# Shaping a minibinder against a STAS domain protein

The target was a STAS domain-containing protein from Polynucleobacter. Its site was a largely helical surface with both nonpolar and charged side chains.

Target sequence: MPYTLPSTLTQQNALAVEADGLRDLAKLERVDCAALSDFDSSALAVLIAWQKKLRQVQRELILVSPPPKLCVLAQVYGVAELLGTPAA

Starting binder, 66 residues: QISKHMLQMFYNAIELGVKPKKIFKRVEKLGISKEEFEEEAFDFMYEELGMSEKEIEKIIKEMKKQ

The predicted pose of the binder on its target:
């Protein structure tokens, strides 16, 4: 049931990944980040867009195994609490 | 230049409860002048999101609070 993020999530594929996840919101209650290694702030944009849709139906985005660099980016952009990323 | 994707990300975060002033404080770390960000954000909210000038001015005022 989890949604598995690809190893690359950047500006080039962010919109496609965003749309793909929205096909089944139930999977986004468990987003497996273990493979994610090559990303920029577009990854945050995707996760926030998913969190917005989930909260519209009283659900919550949950990240599994977010890489430390993603957690640092979330802190830099001020969205760590929104996304539920732990302190790196 | 601030991308529409980045502006949409910031607005989604505000809708989800991130305080606008947090975003404004971080703009300098992203290499964007505050004046440029304010103008681009206004244009985005007006043209892309269809917000009224009053709604936009309220958000920008919150961004500029200390």
């Amino acid at each position: 049931m989890p949604y598995t993020l690809p190893s690359t999530l950047t500006q080039q594929n962010a919109l496609a990944v965003e749309a793909d996840g929205l096909r089944d919101l139930a999977k986004l209650e468990r987003v497996d980040c273990a493979a994610l290694s090559d990303f920029d702030s577009s990854a945050l944009a995707v996760l926030i867009a998913w969190q917005k849709k989930l909260r519209q139906v009283q659900r919550e985005l949950i990240l599994v195994s977010p890489p430390p660099k993603l957690c640092v980016l979330a802190q830099v952009y001020g969205v760590a609490e929104l996304l539920g990323t732990p302190a790196a | 230049q601030i991308s529409k994707h980045m502006l949409q990300m910031f607005y989604n975060a505000i809708e989800l409860g991130v305080k606008p002033k947090k975003i404004f404080k971080r703009v300098e770390k992203l290499g964007i002048s505050k004046e440029e960000f304010e103008e681009e954000a206004f244009d985005f909210m007006y043209e892309e999101l269809g917000m009224s000038e009053k709604e936009i001015e309220k958000i920008i005022k919150e961004m500029k609070k200390q």

The binder's first helix lay across target Leu44, Ala45, Ile48 and Lys52, and its second helix met target Tyr77. Each trial mutated the best design so far. All structures and binding effects here were predicted by a model, and experiments might show something different.

## Around target Tyr77 and Lys52

Trial 1 made Arg26Ile in the second helix, where arginine had hydrogen-bonded to the backbone of target Val76 and rested against Tyr77 and Gly78. The mutation was predicted to improve binding and was kept. Isoleucine touched only target Tyr77, suggesting that compact nonpolar packing on this ring outweighed the lost hydrogen bond.

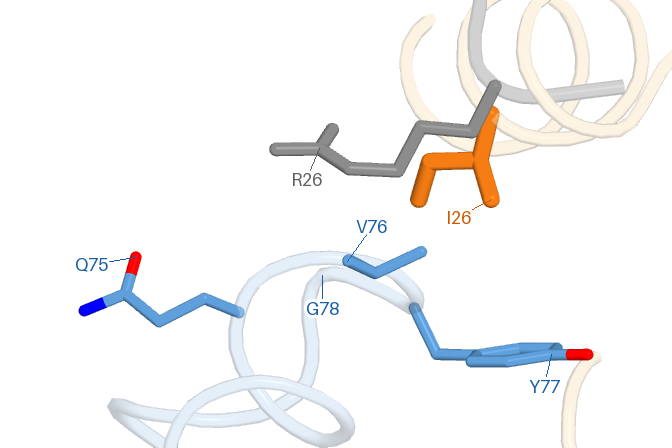
Arg26Ile beside target Val76, Tyr77 and Gly78, with the old side chain gray, the new one orange and target residues blue. Each close-up shows one of several predicted models, with close polar atoms joined by dashes; the description keeps to bonds found in a majority of the models.

Trial 2, Asn12Tyr, replaced a first-helix asparagine that lay against target Lys52 and hydrogen-bonded to it. The modelled interface deteriorated sharply, and the binder could not be placed reliably. The bulky ring may not have fitted where the small amide had.

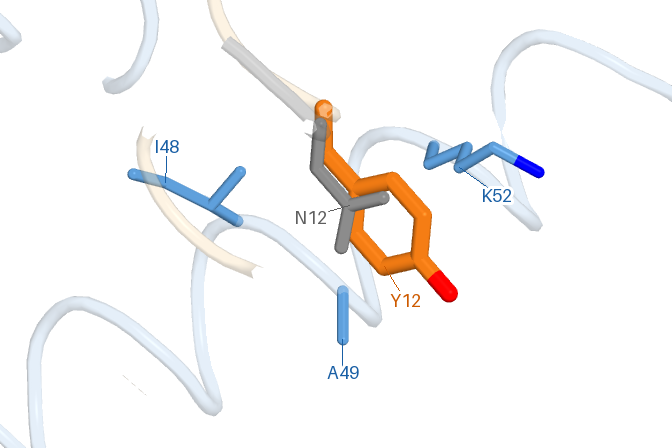
Asn12Tyr near target Ile48, Ala49 and Lys52.

In trial 3, Glu15Gln removed the charge from a first-helix residue salt-bridged to target Lys52. Predicted binding was essentially unchanged, so Glu15 stayed. Glutamine hydrogen-bonded to the same lysine, which, with added contacts from binder His5 and Met6, may have compensated.

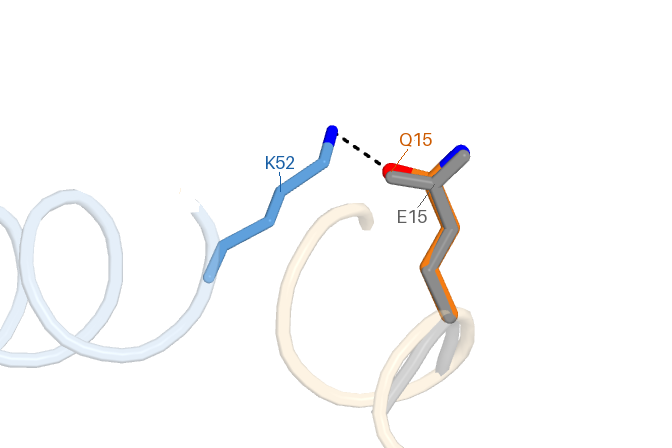
Glu15Gln beside target Lys52.

## The first helix and its neighbors

Trial 4 combined Phe10Glu, Leu16Asn and Lys22Arg. On the target, the phenylalanine had touched Tyr77, the leucine had met Gln51, Lys52 and Leu82, and the lysine had grazed Gly78. By the model, this variant was far less likely to bind. Its placement was uncertain, plausibly because two nonpolar contact residues had become polar.

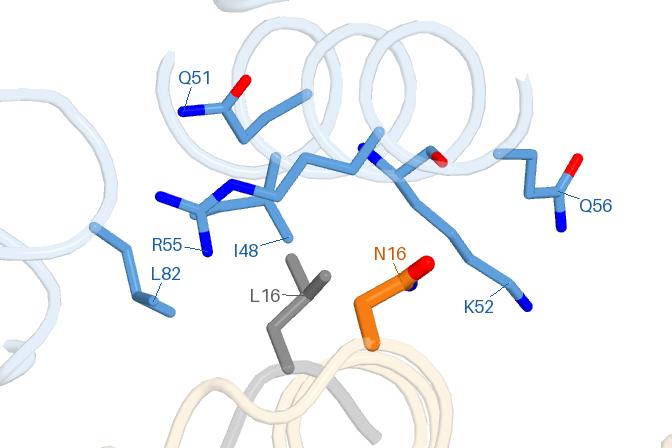
Leu16Asn, overlaid on the earlier design's pose, near target Gln51, Lys52 and Leu82.

Trial 5 joined Leu16Asn to Met6Tyr and Asn12Gly, also altering a glancing contact with target Tyr77 and the hydrogen bond to target Lys52. The set was computed to be strongly unfavorable, with no dependable binding arrangement. Glycine removes a side chain and tends to loosen helices, though any of the three could have contributed.

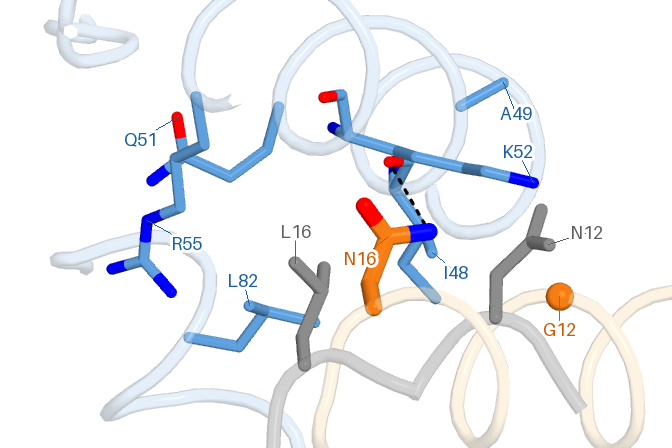
Leu16Asn and Asn12Gly near target Ile48, Lys52 and Leu82.

Glu15Asp, Leu16Phe and Val18Ala made up trial 6. Between them, the old residues had formed the salt bridge to target Lys52 and covered target Gln51 and Leu82. The mutations were expected to reduce affinity greatly, and no clear docking emerged. Shortening two side chains while enlarging the one between them may have spoiled the fit.

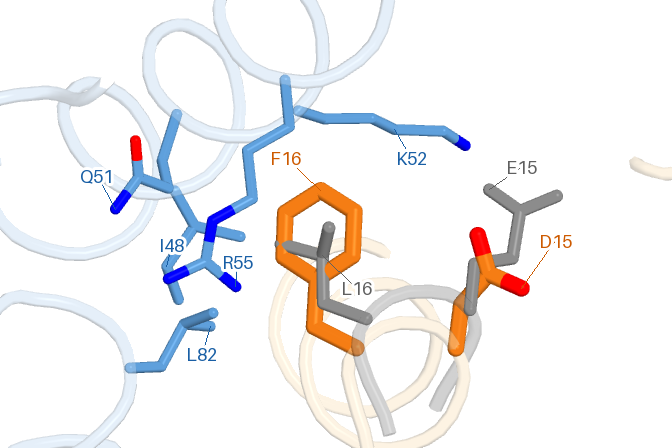
Leu16Phe and Glu15Asp near target Gln51, Lys52 and Leu82.

Trial 7 introduced His5Leu, Met9Leu, Asn12Leu and Ile26Leu. The histidine had touched target Leu15, the methionine the patch around target Ile48, the asparagine target Lys52 and the isoleucine target Tyr77. Together the mutations were predicted to impair binding severely, leaving the binder's position unresolved. One possible cause was that leucine at position 12 could not supply a side-chain hydrogen bond.

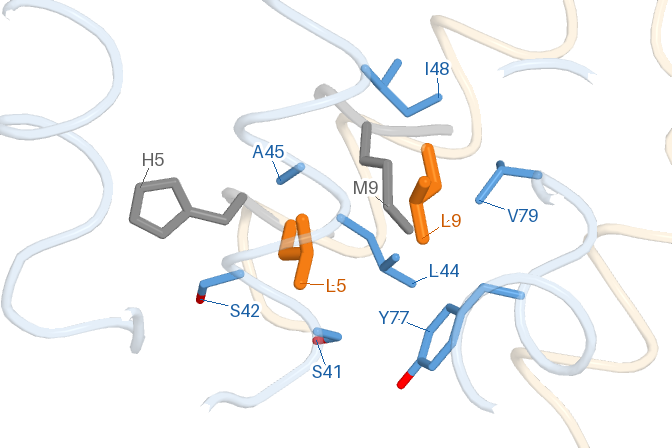
Met9Leu and His5Leu, overlaid on the earlier design's pose, near target Leu44, Ala45 and Ile48.

Trial 8 made Asn12Ser alone, again changing the hydrogen-bond partner of target Lys52. The modelled interface deteriorated badly, and no trustworthy pose remained. Since both a large and a small replacement had fared poorly, asparagine's particular reach and shape probably mattered more than polarity alone.

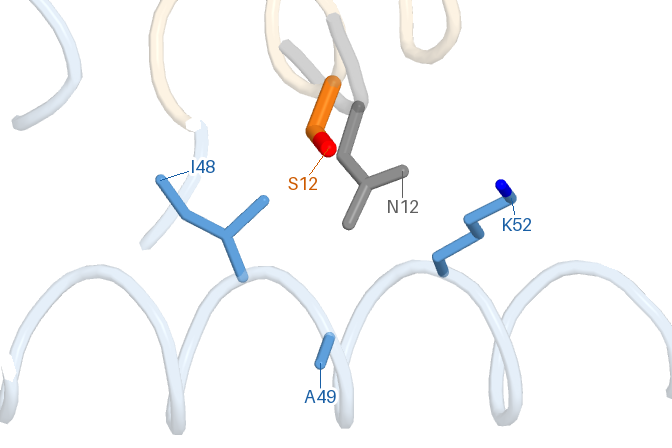
Asn12Ser near target Ile48, Ala49 and Lys52.

## The surface around target Ala45

Trial 9 isolated Met9Leu, at a first-helix position nestled against target Leu44, Ala45, Ile48 and Tyr77. It was computed to be favorable and was carried forward. Leucine kept the same partners, while binder His5 gained contact with target Ala45. A less flexible side chain may have filled this nonpolar patch with less freedom to lose, a benefit hidden among the other mutations of trial 7.

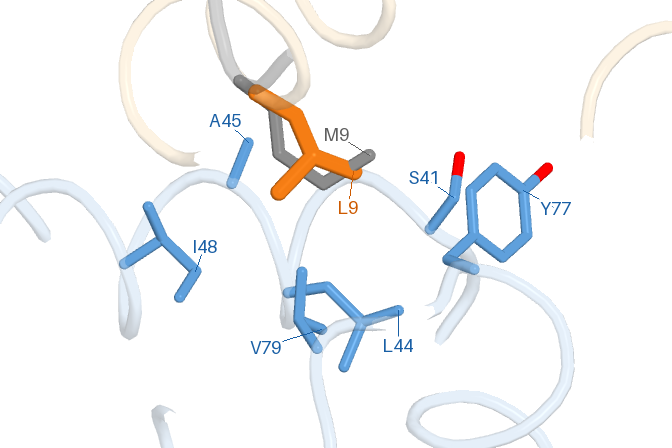
Met9Leu against target Leu44, Ala45, Ile48 and Tyr77.

Trial 10 brought together His5Gly, Phe10Asn and Ile26Leu. The histidine had rested on target Ala14 and Ala45, and the other two on target Tyr77. The result was much less likely to bind, by the model, and lacked a well-defined pose. Removing two rings probably cost packing surface, although the effects could not be separated.

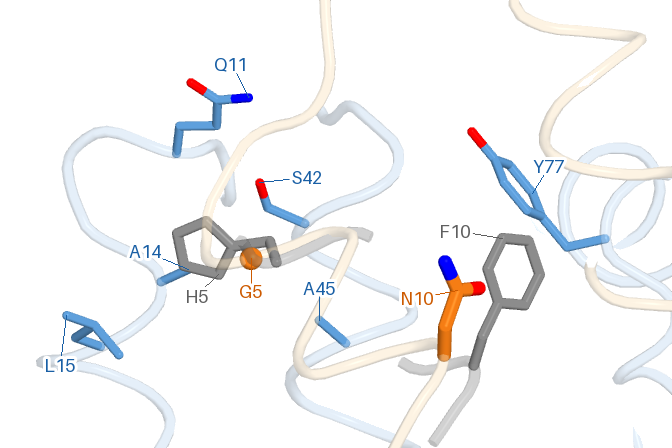
His5Gly and Phe10Asn near target Ala14, Ala45 and Tyr77.

In trial 11, His5Phe changed the ring lying on target Ala14 and Ala45. Expected affinity stayed about level, and the mutation was set aside. Phenylalanine additionally reached target Gln11, Leu15 and Ser42, so a wider footprint did not by itself bring a gain.

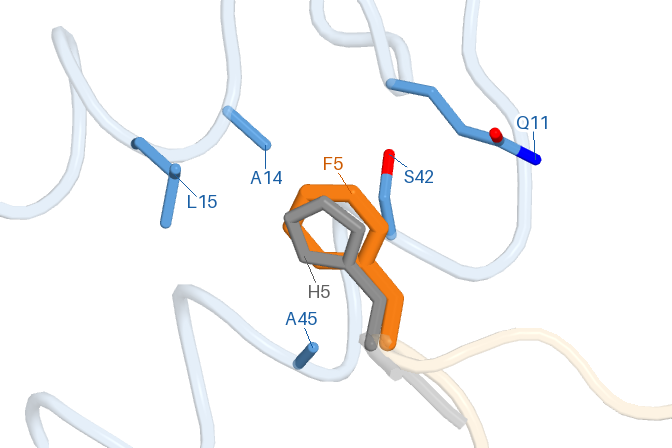
His5Phe among target Gln11, Ala14, Leu15, Ser42 and Ala45.

Trial 12 repeated His5Phe alongside Ser3Asn and Lys21Glu, at two positions without lasting target contact. This combination was expected to enhance affinity and became the best design so far. Phe5 made the same broad contacts, Asn3 brushed target Gln11, and Glu21 found no consistent partner. As His5Phe alone had been neutral, the gain apparently needed at least one companion, though the contacts did not reveal how.

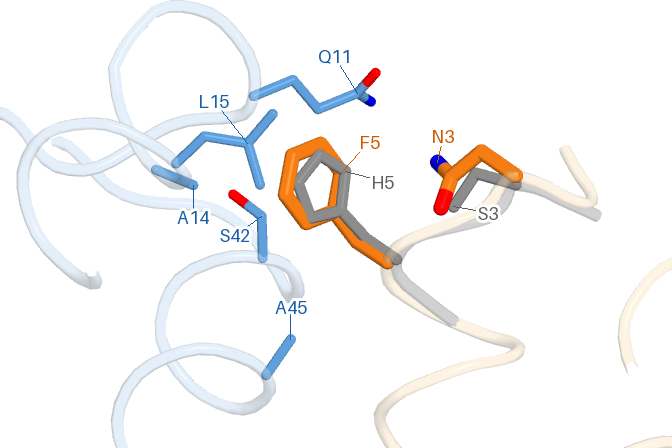
His5Phe and Ser3Asn near target Gln11, Ala14 and Leu15.

## Along target Tyr77 and Gly78

Trial 13, Phe10Tyr, added a hydroxyl to a first-helix ring that leaned on target Tyr77. It was predicted to impair binding greatly. Tyrosine kept that contact and even hydrogen-bonded to the backbone of target Tyr77, so the contacts did not explain the loss.

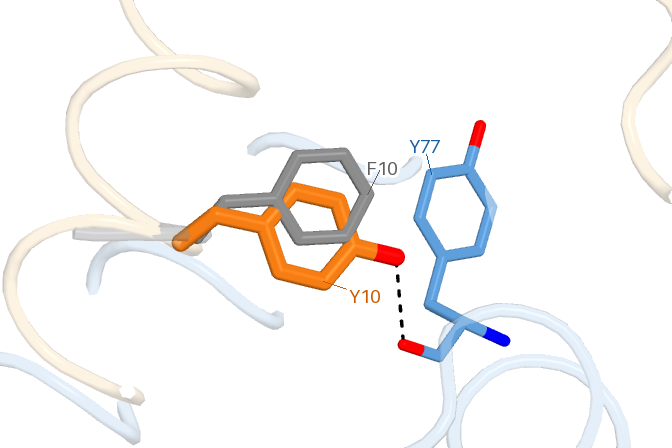
Phe10Tyr beside target Tyr77.

With Leu9Gly, trial 14 removed the side chain that met target Leu44, Ala45, Ile48 and Tyr77. The change was computed to be highly unfavorable, and the binder had no convincing placement. Glycine presumably left bare a patch that methionine and leucine could both cover.

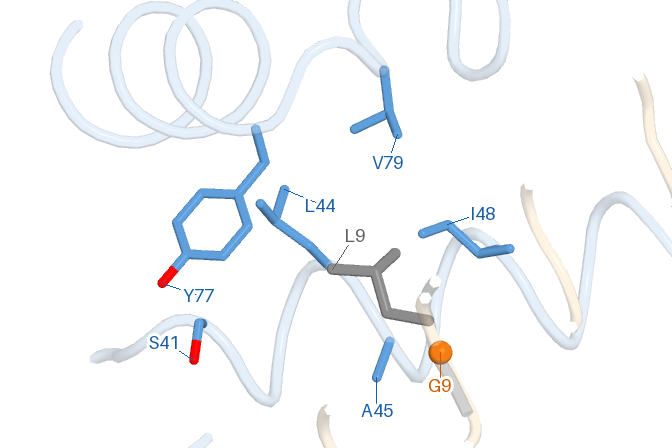
Leu9Gly facing target Leu44, Ala45, Ile48 and Tyr77.

Trial 15 made Lys22Arg in the second helix, where lysine had no persistent target partner. The modelled interface was neither better nor worse, and lysine stayed. Arginine kept the positive charge and only skimmed target Gly78, consistent with little effect.

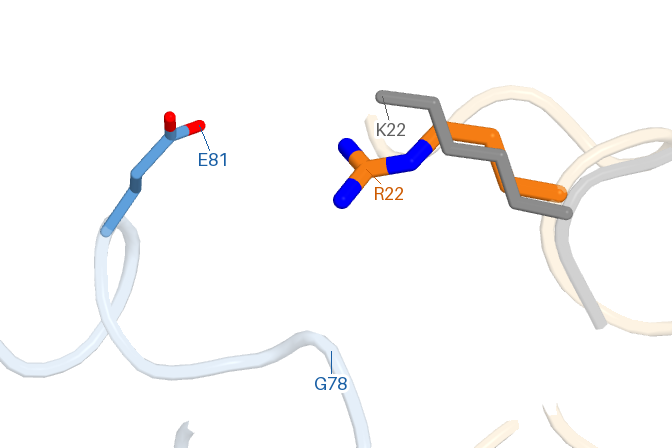
Lys22Arg near target Gly78 and Glu81.

Trial 16 combined Phe5Gln, Leu9Gln, Asn12Glu and Leu30Met. The first two positions had covered the surface around target Ala45, the third had bonded to target Lys52, and the fourth had touched target Tyr77. By the model, binding became far less likely, with no reliable docking. Polar glutamines probably suited that surface poorly, and losing Asn12 may have added to the damage.

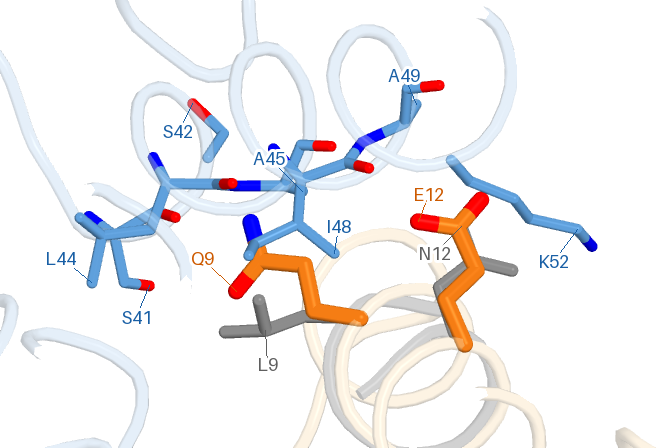
Leu9Gln and Asn12Glu, overlaid on the earlier design's pose, near target Ala45, Ile48 and Lys52.

## Near target Leu82 and beyond the contact face

In trial 17, Leu16Met replaced the leucine against target Gln51, Lys52 and Leu82. It was expected to reduce affinity and was dropped. Methionine retained those neighbors and added target Arg55, while binder Met6 met target Tyr77. Leucine's branched shape may have mattered more than extra reach.

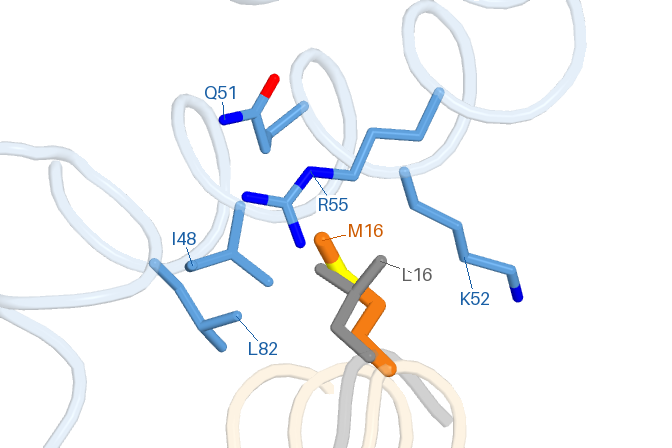
Leu16Met among target Gln51, Lys52, Arg55 and Leu82.

Trial 18 made Gln1Ser, Val18Met, Lys22Arg and Glu48Asp. Of these binder residues, only Val18, in a loop, had held a steady contact, with target Leu82. The modelled interface improved, and all four were kept. Met18 lay on target Gly78, Arg22 formed a salt bridge with target Glu81, and binder Leu16 reached target Arg55. Lys22Arg alone had made no such bridge, so the altered loop perhaps helped position it.

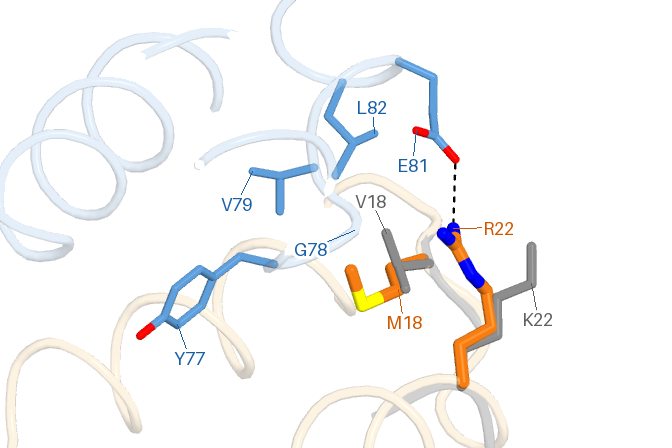
Val18Met and Lys22Arg near target Gly78, Glu81 and Leu82.

Trial 19 placed Ala41Leu in the binder's third helix, where alanine had no regular contact with the target. This was computed to be unfavorable, and alanine remained. Leucine made no steady contact either, so any cause was probably indirect, such as crowding within the binder.

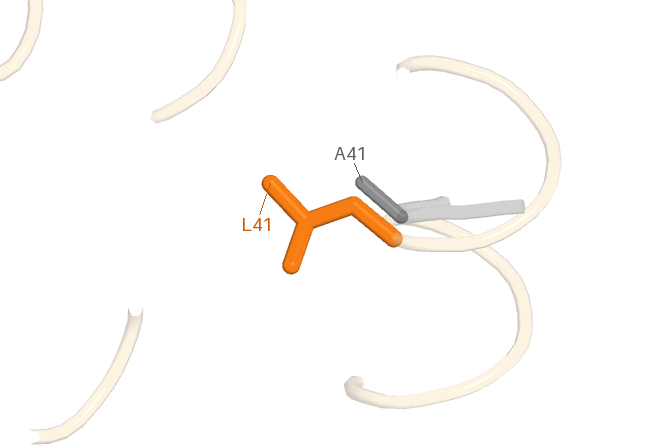
Ala41Leu, with no target residue close enough to be drawn.

## What this target wants from a binder

The overall best design came from trial 18 and carried Gln1Ser, Ser3Asn, His5Phe, Met9Leu, Val18Met, Lys21Glu, Lys22Arg, Arg26Ile and Glu48Asp. By the model, it was far more likely to bind than the start, and its interface was predicted with confidence.

Final sequence: SINKFMLQLFYNAIELGMKPERIFKIVEKLGISKEEFEEEAFDFMYEDLGMSEKEIEKIIKEMKKQ

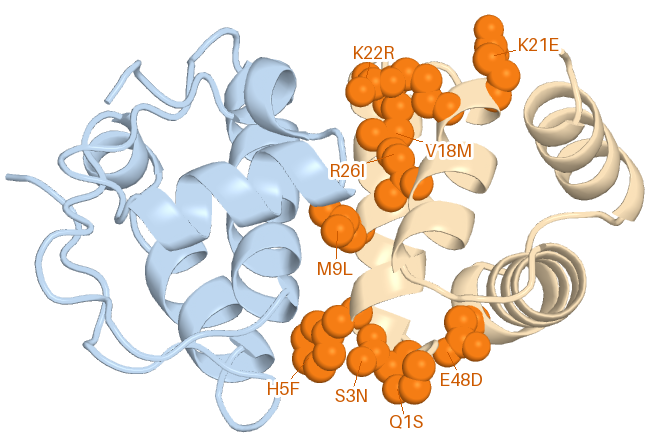
The final complex, with the target pale blue, the binder pale orange and side chains that differ from the start as orange spheres.

The predictions favored a nonpolar binder face: Leu9 on target Leu44, Ala45 and Ile48, Leu16 beside target Leu82, and Ile26 and Leu30 against target Tyr77. Binder position 5 accepted histidine or phenylalanine. Phenylalanine was preferred to tyrosine at position 10, although it was not among the final design's main contacts.

Around that face, they favored well-placed polar partners for the target's charges. Target Lys52 paired with binder Asn12, whose replacement always accompanied a large predicted loss, and with Glu15, where glutamine served about equally. Binder Arg22 bridged to target Glu81 only within a set of mutations that also put Met18 on target Gly78.

The predictions argued against glycine at binder position 9, methionine at 16, leucine at 41, and combinations that turned nonpolar contacts polar. They appeared to reward side chains of the appropriate shape more than extra contacts or hydrogen bonds alone.